Scientist: The nanobody covers a largely helical face of an HPt domain-containing protein from Chitinophaga, where aromatic, aliphatic and polar side chains lie side by side.

The target sequence is: MSDALYQPRFEFDTRLDSSLYLTYEQNECYALVVFENYVASIQLKLAELEDAVSDKDVSKIDLLAHAHISTYNYVGLSHIAEIMREIRHRVNTYDWDHVKHLTEQARVQTEDASPIISQELERLQLFIKNNQL

The starting nanobody is: DVQLVESGGGLVQPGGSLRLSCAASGDTSSIDMMGWYRQAPGKQRELVATIFDGRTIYYADSVKGRFTISRDNAKNTVYLQMNSLRPEDTAVYYCNAIADDDDGNPKSYWGQGTLVTVSS

Folding the sequences together gives this model.
Amino acid sequence: MSDALYQPRFEFDTRLDSSLYLTYEQNECYALVVFENYVASIQLKLAELEDAVSDKDVSKIDLLAHAHISTYNYVGLSHIAEIMREIRHRVNTYDWDHVKHLTEQARVQTEDASPIISQELERLQLFIKNNQL
Amino acid sequence: DVQLVESGGGLVQPGGSLRLSCAASGDTSSIDMMGWYRQAPGKQRELVATIFDGRTIYYADSVKGRFTISRDNAKNTVYLQMNSLRPEDTAVYYCNAIADDDDGNPKSYWGQGTLVTVSS
């Protein structure tokens, strides 16, 4: 496949870690899919993690936090992915106050990022439409 | 690592149907997304359909209502049922998977492609 030289250049928001798109060959169609999935699913995924933390369910917290690392990395929110990694480390030592704090921090930062992600999704949609015409 | 093998391509008349399969092997428990892309001669590769997280499905506008993506988790296989095929659907169809590595970083994997030709 030889699409790199002829790809339109989308300028990713500098507040997002766009270096993760190198893994996806900087393909705007991949970005569209992962951003749409993120917007559609992030609130449910956070609620599931919050419920697991409330239940102190170690194995479920570990599983969900692991899955959430990639969820945030897909959209370039690498700082929140790091919170998920820290949750995994802390749950293994039963540091429930820290796990609860980190989970609350992830919620706050996810809400703070919401307008950035929504705007990037809209920009991606427009870019793909305009360059496929 | 994940390996993807497509099958089911071929020559079909306009209005016909084909079913593509993509079997995943290797570390399949870490796969978050599977999907189909296509590339016609002289054109850019385009997204056709994808299924993410077992619940979120996306179709390109050009195939909505004619193509259906599905996944059989027991076989680690994704399917693309293509109905009402048109000459403009002629392309090499590629399976894609995105799976997490051990550190939770997404990685993209591609099959070798299967040719679909729609011609009268």
């Amino acid at each position: 496949m030889s699409d790199a030289l002829y790809q339109p250049r989308f300028e990713f928001d500098t507040r997002l870690d766009s270096s993760l798109y190198l893994t996806y060959e900087q393909n705007e169609c991949y970005a569209l899919v992962v951003f749409e999935n993120y917007v559609a699913s992030i609130q449910l995924k956070l609620a599931e993690l919050e419920d697991a933390v409330s239940d102190k369910d170690v194995s479920k917290i570990d599983l969900l936090a692991h899955a959430h690392i990639s969820t945030y990395n897909y959209v370039g929110l690498s700082h929140i992915a790091e919170i998920m990694r820290e949750i995994r480390h802390r749950v293994n030592t039963y540091d429930w106050d820290h796990v609860k704090h980190l989970t609350e921090q992830a919620r706050v930062q996810t809400e703070d990022a919401s307008p950035i992600i929504s705007q990037e999704l809209e920009r991606l949609q427009l870019f793909i439409k305009n360059n496929q015409l | 690592d994940v390996q993807l093998v497509e099958s089911g391509g071929g020559l079909v008349q306009p209005g016909g149907s084909l079913r593509l399969s993509c079997a995943a092997s290797g570390d399949t428990s870490s796969i978050d997304m599977m999907g189909w892309y296509r590339q016609a001669p002289g054109k850019q590769r385009e997204l056709v359909a994808t299924i993410f997280d077992g619940r979120t499905i996306y179709y390109a506008d050009s195939v909505k209502g004619r193509f259906t993506i599905s996944r059989d988790n027991a076989k680690n296989t994704v399917y693309l049922q293509m109905n009402s095929l048109r000459p403009e659907d002629t392309a090499v169809y590629y399976c894609n998977a995105i799976a997490d590595d051990d550190d939770g970083n997404p990685k993209s994997y591609w099959g070798q492609g299967t040719l679909v030709t729609v011609s009268s």

How do they meet?

Colleague: With each chain numbered sequentially, the binder's CDR2 lies against the target's Val33, Val34, Asn37 and Lys45. CDR1 touches target Val33 and Tyr74, CDR3 reaches Tyr24, Ser70, Asn73, Tyr74 and Arg85, and the framework meets Cys29 and Tyr30. All structures and binding outcomes here are computational estimates, not measurements. Each variant is built on and compared with the reference, the best design so far.

Scientist: What happens in CDR3 with isoleucine 98 to serine, glycine 104 to glutamate and asparagine 105 to aspartate?

Colleague: Predicted affinity falls sharply, and no reliable pose emerges. In the reference, Ile98 rests on target Tyr24 and Tyr74, Gly104 bonds backbone to backbone with target Ser70, and Asn105 hydrogen-bonds to target Asn73 and Arg85. Shrinking a hydrophobic side chain, restricting the backbone or losing an amide donor could each be responsible.

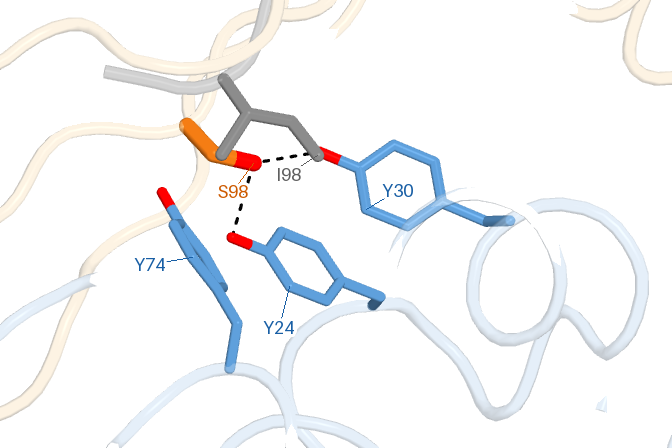
Isoleucine 98 to serine near target Tyr24, Tyr30 and Tyr74, with the old side chain gray, the new one orange and target residues blue. Throughout, dashed lines are the polar contacts of just the one model drawn; the discussion ignores those that don't recur across predictions.

Scientist: And phenylalanine 52 to glutamine and aspartate 53 to tryptophan in CDR2, with proline 106 to glutamine in CDR3?

Colleague: Again predicted affinity decreases greatly, with no dependable placement. The mutations remove the Phe52 ring from target Val34, Asn37 and Tyr74, the Asp53 salt bridge to target Lys45, and the Pro106 ring from target Tyr24 and Tyr74. Their separate costs are unknown.

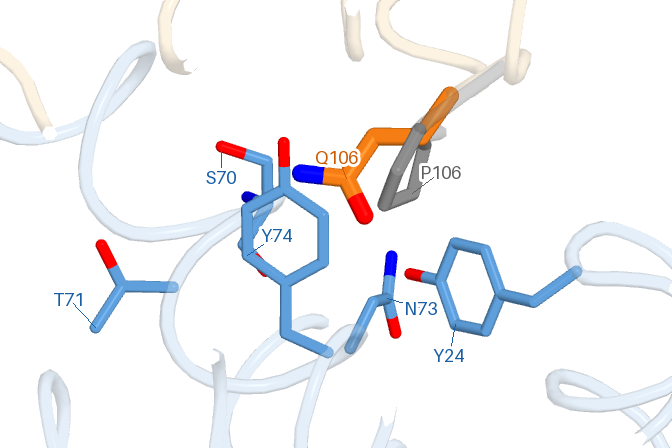
Proline 106 to glutamine, overlaid on the earlier pose, near target Tyr24, Ser70, Asn73 and Tyr74.

Scientist: What about aspartate 32 to asparagine in CDR1, with threonine 50 to histidine in CDR2?

Colleague: Predicted affinity falls, and the pose is uncertain. In the reference, Asp32 hydrogen-bonds to target Tyr74 and Thr50 sits against target Val33. A histidine ring might crowd that spot, but this pair alone cannot show it.

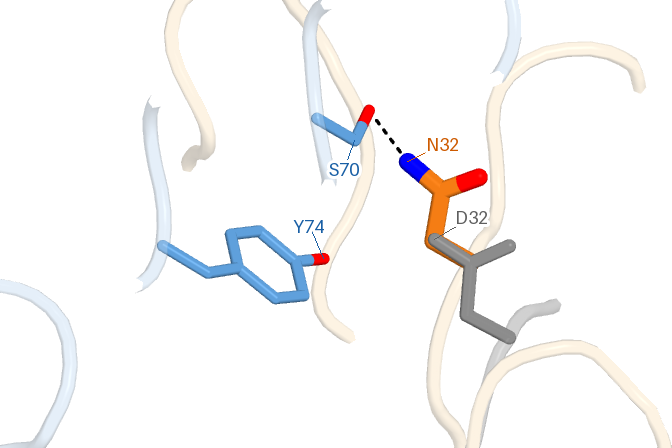
Aspartate 32 to asparagine beside target Ser70 and Tyr74.

Scientist: And aspartate 32 to asparagine by itself?

Colleague: Predicted affinity rises, making this the reference and implicating the histidine in the previous variant. Asn32 keeps the hydrogen bond and packing with target Tyr74, so a neutral amide may simply suit that aromatic neighbour better than a charge. The binder's Leu47 and Thr50 also gain contact with target Tyr30.

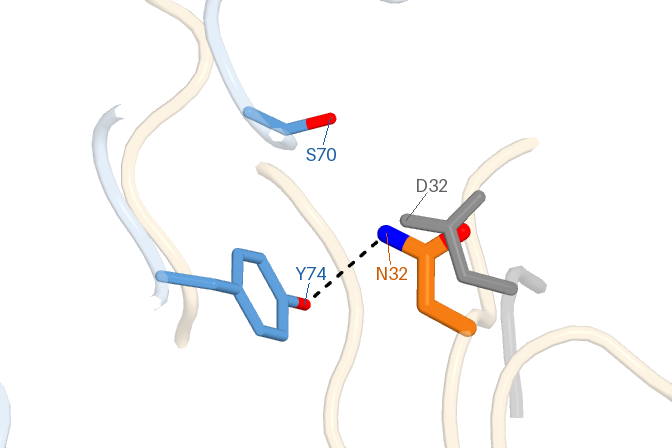
Aspartate 32 to asparagine, with target Ser70 and Tyr74.

Scientist: How does methionine 33 to alanine in CDR1 fare with threonine 56 to isoleucine in CDR2?

Colleague: The pair decreases predicted affinity. Ala33 still touches target Tyr30, though with less surface to offer than methionine. Ile56 leans on target Asn37 but cannot keep threonine's hydrogen bond to it. The binder's Asn96 and Trp110 also lose hydrogen bonds, to target Tyr30 and Glu25 respectively.

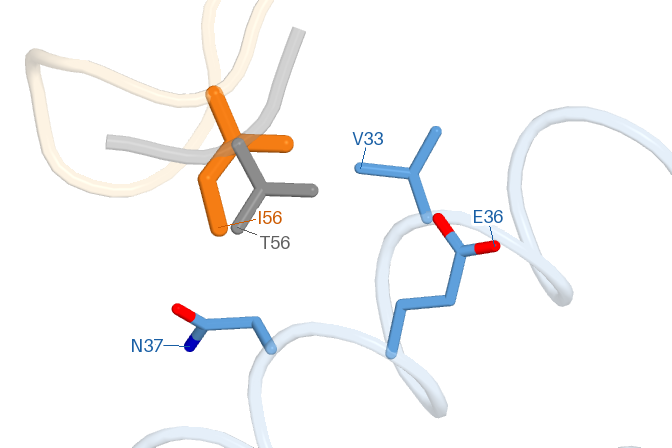
Threonine 56 to isoleucine near target Val33, Glu36 and Asn37.

Scientist: What does phenylalanine 52 to tyrosine do?

Colleague: Predicted affinity falls. The binder's Phe52 nestles among target Val33, Val34, Asn37 and Tyr74, whereas tyrosine keeps only Asn37. The added hydroxyl probably fits this mostly nonpolar patch poorly and displaces the ring.

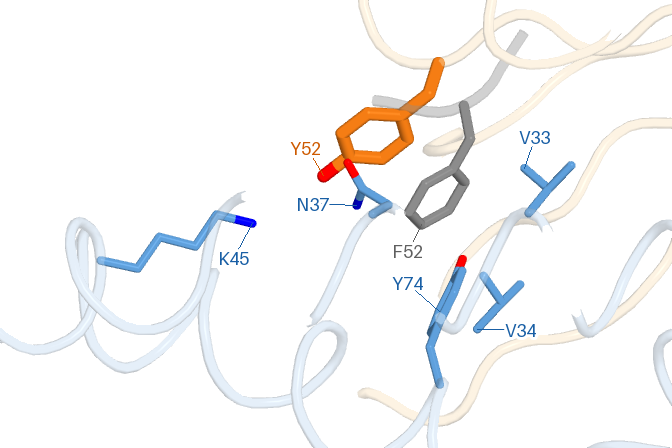
Phenylalanine 52 to tyrosine among target Val33, Val34, Asn37, Lys45 and Tyr74.

Scientist: And arginine 55 to glycine, also in CDR2?

Colleague: There is a large decrease in predicted affinity, and the binder has no trustworthy pose. Arg55 only grazes target Asn37 and Ser41, so its contacts don't explain the loss.

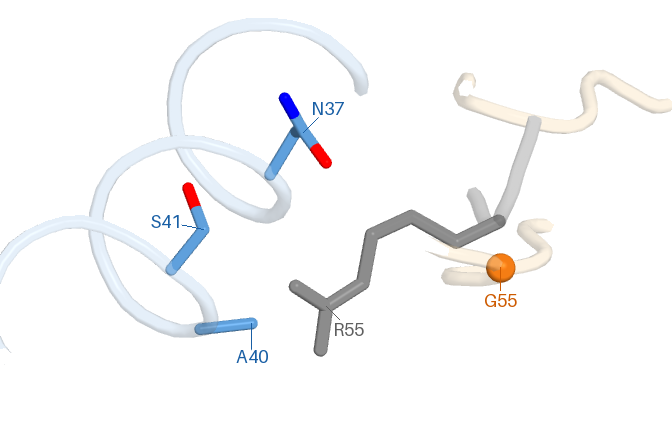
Arginine 55 to glycine near target Asn37, Ala40 and Ser41.

Scientist: What about threonine 56 to isoleucine alone?

Colleague: Predicted affinity increases greatly, and this becomes the reference. Threonine's contacts with target Val33 and Asn37 disappear, and Ile56 makes no lasting ones. Instead the binder shifts: its framework residues Tyr37 and Leu47 leave target Tyr30, Phe52 and Ile57 settle against that ring, and Thr50 hydrogen-bonds to target Asn27. The gain seems to come from repositioning, and the earlier pairing presumably suffered from Ala33.

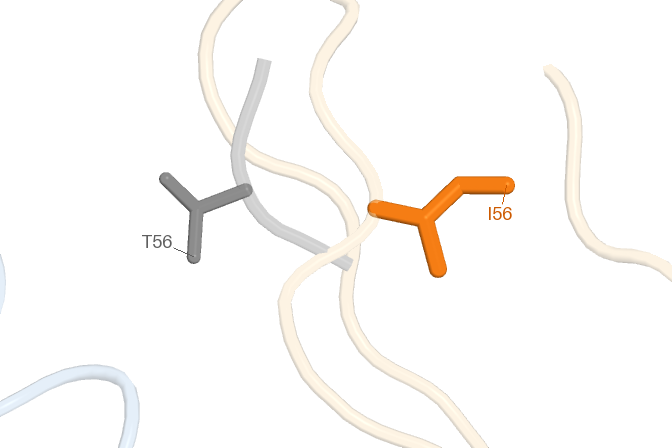
Threonine 56 to isoleucine, with the old binder overlaid on the new pose and no target residue close enough to draw.

Scientist: Next, methionine 33 to glutamate with aspartate 100 to proline in CDR3?

Colleague: Predicted affinity falls steeply, with no reliable pose. In the reference, Met33 lies on target Tyr30, and Asp100 hydrogen-bonds to target Ser70 and Tyr74. The pair puts a charge at a nonpolar contact and removes those bonding oxygens, which may be costly in this setting.

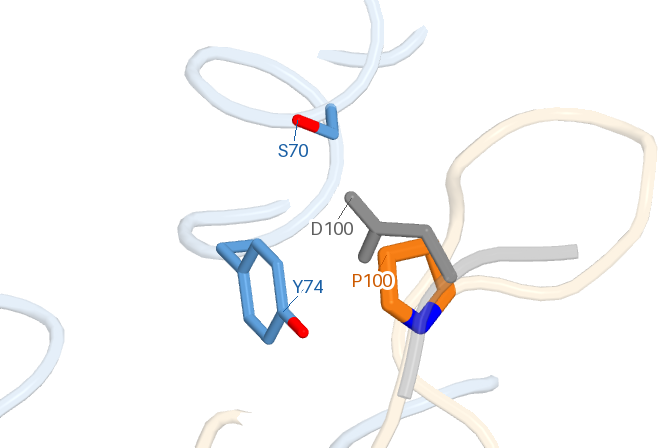
Aspartate 100 to proline, overlaid on the earlier pose, beside target Ser70 and Tyr74.

Scientist: And glycine 54 to threonine in CDR2?

Colleague: That too brings a large fall in predicted affinity. Neither residue holds a steady contact with the target, but the binder's Phe52 and Ile57 lose target Tyr30, and Pro106 loses target Asn73. The effect looks indirect, perhaps through the loop's shape.

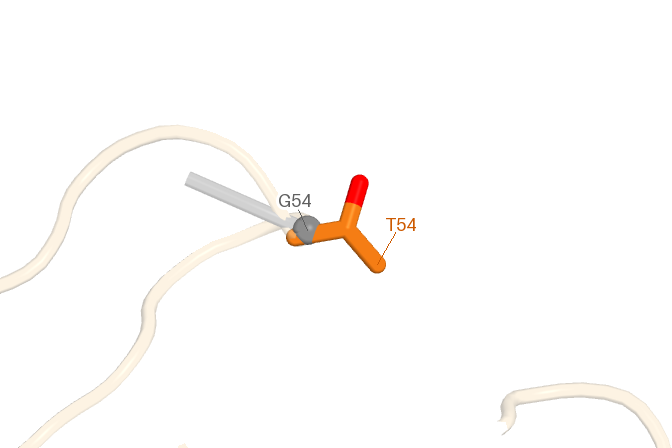
Glycine 54 to threonine, with the old binder overlaid on the new pose and no target residue near enough to show.

Scientist: What about methionine 33 to glutamate, glycine 54 to threonine and aspartate 100 to proline together?

Colleague: Together they increase predicted affinity, and all three enter the reference. The pose shifts again. Glu33 hydrogen-bonds to target Tyr30 and Tyr74, Thr54 hydrogen-bonds to target Asn37 and touches Ser41, and Pro100 lies against target His66 and Ser70. Glutamate may take over aspartate's role as a partner for Tyr74. Since the pair and the single mutation each lower predicted affinity, the benefit apparently depends on the combination.

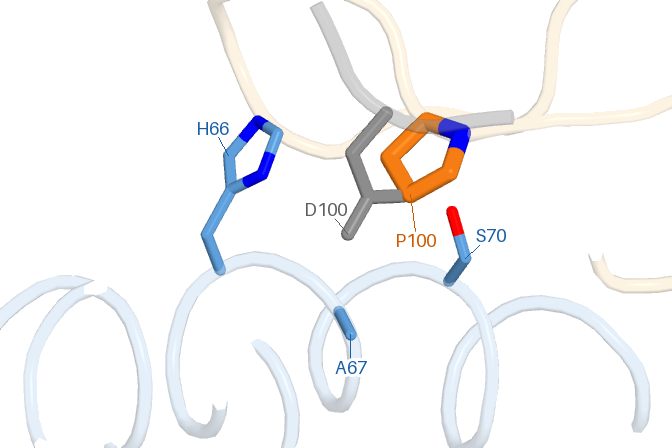
Aspartate 100 to proline, with the old binder overlaid on the new pose, near target His66, Ala67 and Ser70.

Scientist: How about threonine 54 to isoleucine, plus aspartate 103 to tyrosine and asparagine 105 to tyrosine in CDR3?

Colleague: Predicted affinity decreases substantially. Ile54 touches target Asn37, Ala40 and Ser41 but has no hydroxyl to bond with Asn37. Tyr103 keeps the backbone bond to target Arg85, while Tyr105 trades hydrogen bonds to target Asn73 and Arg85 for packing on Asn73. Added bulk seems a poor substitute for polar pairing, though no single mutation can be blamed.

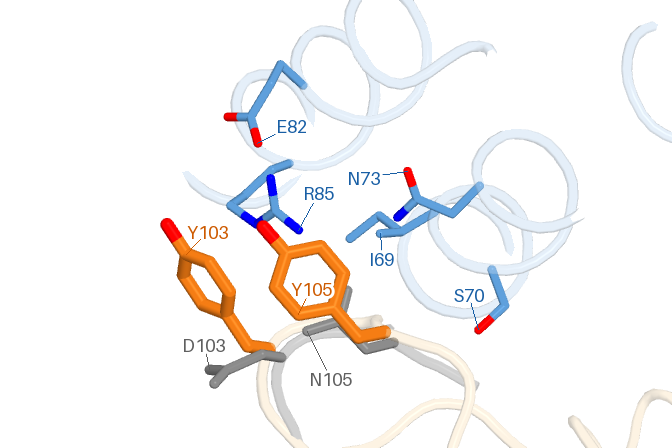
Asparagine 105 to tyrosine and aspartate 103 to tyrosine near target Ile69, Ser70, Asn73, Glu82 and Arg85.

Scientist: And arginine 55 to glycine with isoleucine 56 to leucine?

Colleague: Predicted affinity rises, and both mutations carry forward. Position 55 has no steady target contact before or after, while Leu56 extends isoleucine's packing on target Glu36 to Asn37. The binder's Thr54 gains a backbone bond to Asn37, and Asn32 bonds to target Ser70, although Gly104 loses one bond there. Glycine's earlier, opposite result suggests that its effect depends on the surrounding residues. Neither mutation earns the credit alone.

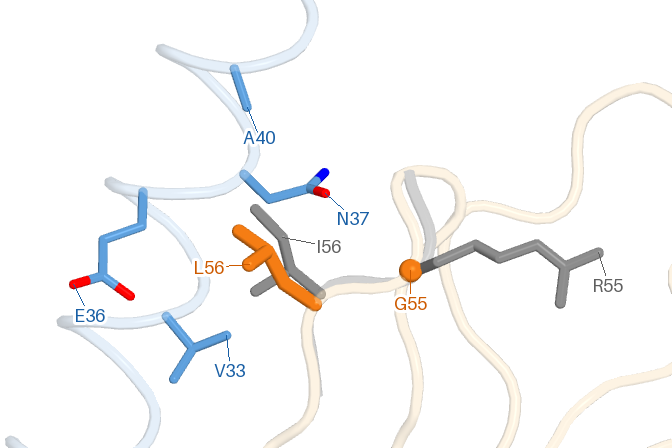
Isoleucine 56 to leucine and arginine 55 to glycine near target Val33, Glu36, Asn37 and Ala40.

Scientist: What follows from glutamate 33 to valine?

Colleague: A steep fall in predicted affinity. Glu33 hydrogen-bonds to target Tyr30 and Tyr74, whereas valine hardly reaches either. In this pose, the position appears to need both length and an acceptor for the tyrosine hydroxyls.

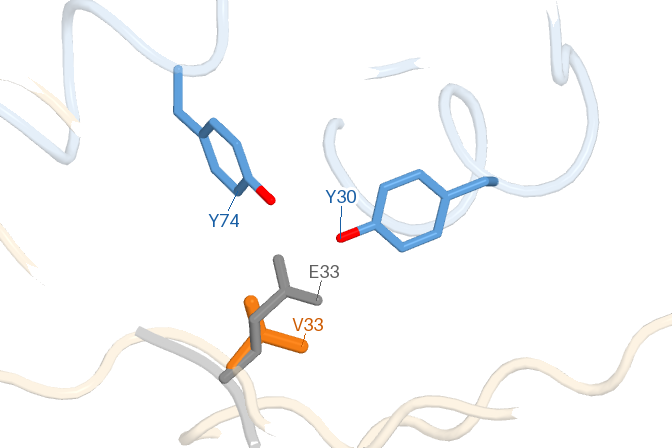
Glutamate 33 to valine beside target Tyr30 and Tyr74.

Scientist: And tyrosine 58 to arginine in CDR2, with aspartate 102 to serine and proline 106 to glutamate in CDR3?

Colleague: Predicted affinity decreases sharply, and the placement is unreliable. In the reference, Tyr58 bonds to target Asn27 and rests on Cys29 and Tyr30, the Asp102 backbone bonds to target His66, and Pro106 touches target Ser70. Swapping two rings for flexible, charged side chains could loosen both loops, but the causes are inseparable.

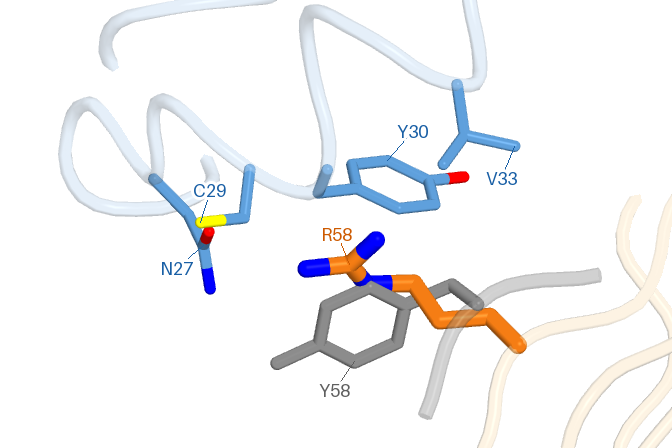
Tyrosine 58 to arginine near target Asn27, Cys29, Tyr30 and Val33.

Scientist: What about phenylalanine 52 to valine, asparagine 105 to tyrosine and proline 106 to aspartate?

Colleague: Predicted affinity falls a long way. Val52 keeps target Val33 and Asn37 but loses Tyr30 and Val34. Tyr105 merely leans on target Arg85, giving up both of asparagine's hydrogen bonds. Asp106 adds a bond to target Ser70, yet Gly104 loses its backbone link there. The losses plausibly outweigh the new bond.

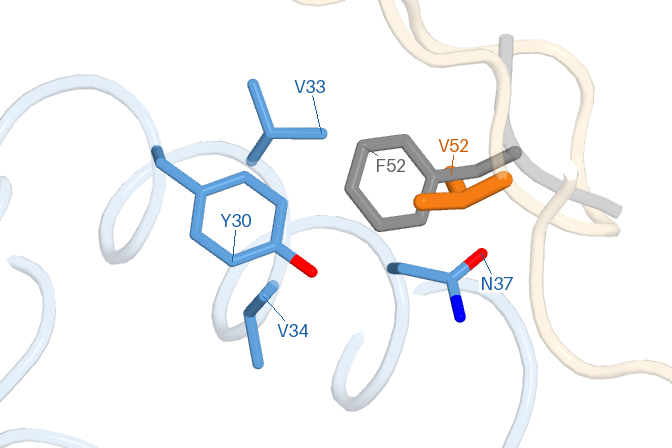
Phenylalanine 52 to valine among target Tyr30, Val33, Val34 and Asn37.

Scientist: And isoleucine 57 to leucine in CDR2?

Colleague: Predicted affinity is essentially unchanged, so the reference stays. Both side chains only brush target Val33, and exchanging similar hydrophobic residues at the margin probably matters little.

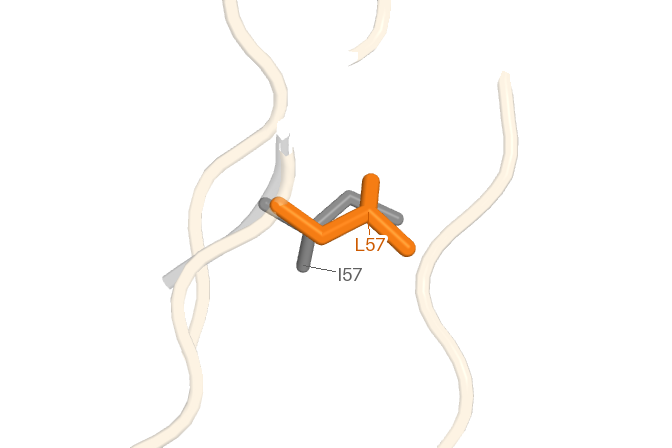
Isoleucine 57 to leucine, with no target residue close enough to draw.

Scientist: Which design is best overall?

Colleague: The one carrying Asn32, Glu33, Thr54, Gly55, Leu56 and Pro100. Its predicted affinity is far above the starting design's, and its interface is modelled with confidence.

Its sequence is: DVQLVESGGGLVQPGGSLRLSCAASGDTSSINEMGWYRQAPGKQRELVATIFDTGLIYYADSVKGRFTISRDNAKNTVYLQMNSLRPEDTAVYYCNAIAPDDDGNPKSYWGQGTLVTVSS

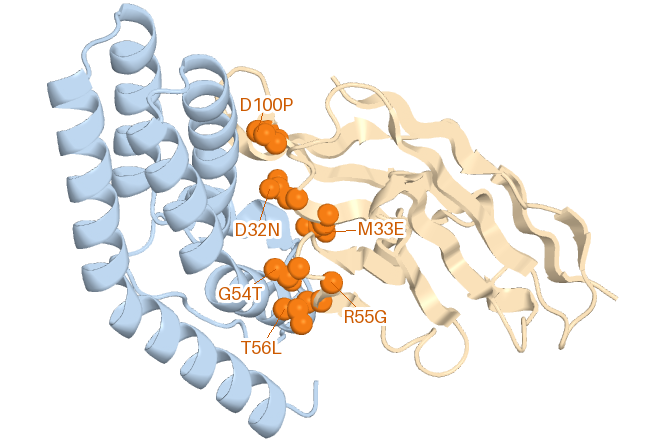
The whole final complex, with the target pale blue, the binder pale orange and side chains that differ from the start as orange spheres.

Scientist: So what does this target want from a binder?

Colleague: The predictions favor phenylalanine at binder position 52, against target Tyr30, Val33, Val34 and Asn37, with Tyr58 alongside on Cys29 and Tyr30. They favor glutamate at 33 to bridge target Tyr30 and Tyr74, provided Thr54 and Pro100 accompany it, and a neutral amide at 32. Around target Asn37, the preferred design has hydrogen-bonding Thr54, aliphatic Leu56, and Asp53, which also pairs with target Lys45. Its CDR3 holds target His66, Ser70 and Arg85 largely through backbone bonds, with Asn105 bonding to Asn73 and Arg85.

The predictions argue against tyrosine at 52, short nonpolar residues at 33 and probably histidine at 50. Replacing Asn105 or Pro106 also looks risky, although those mutations appear only in groups. Positions 54 to 56 are best judged together with the rest of the interface, because the same mutation there can raise or lower predicted affinity depending on its partners.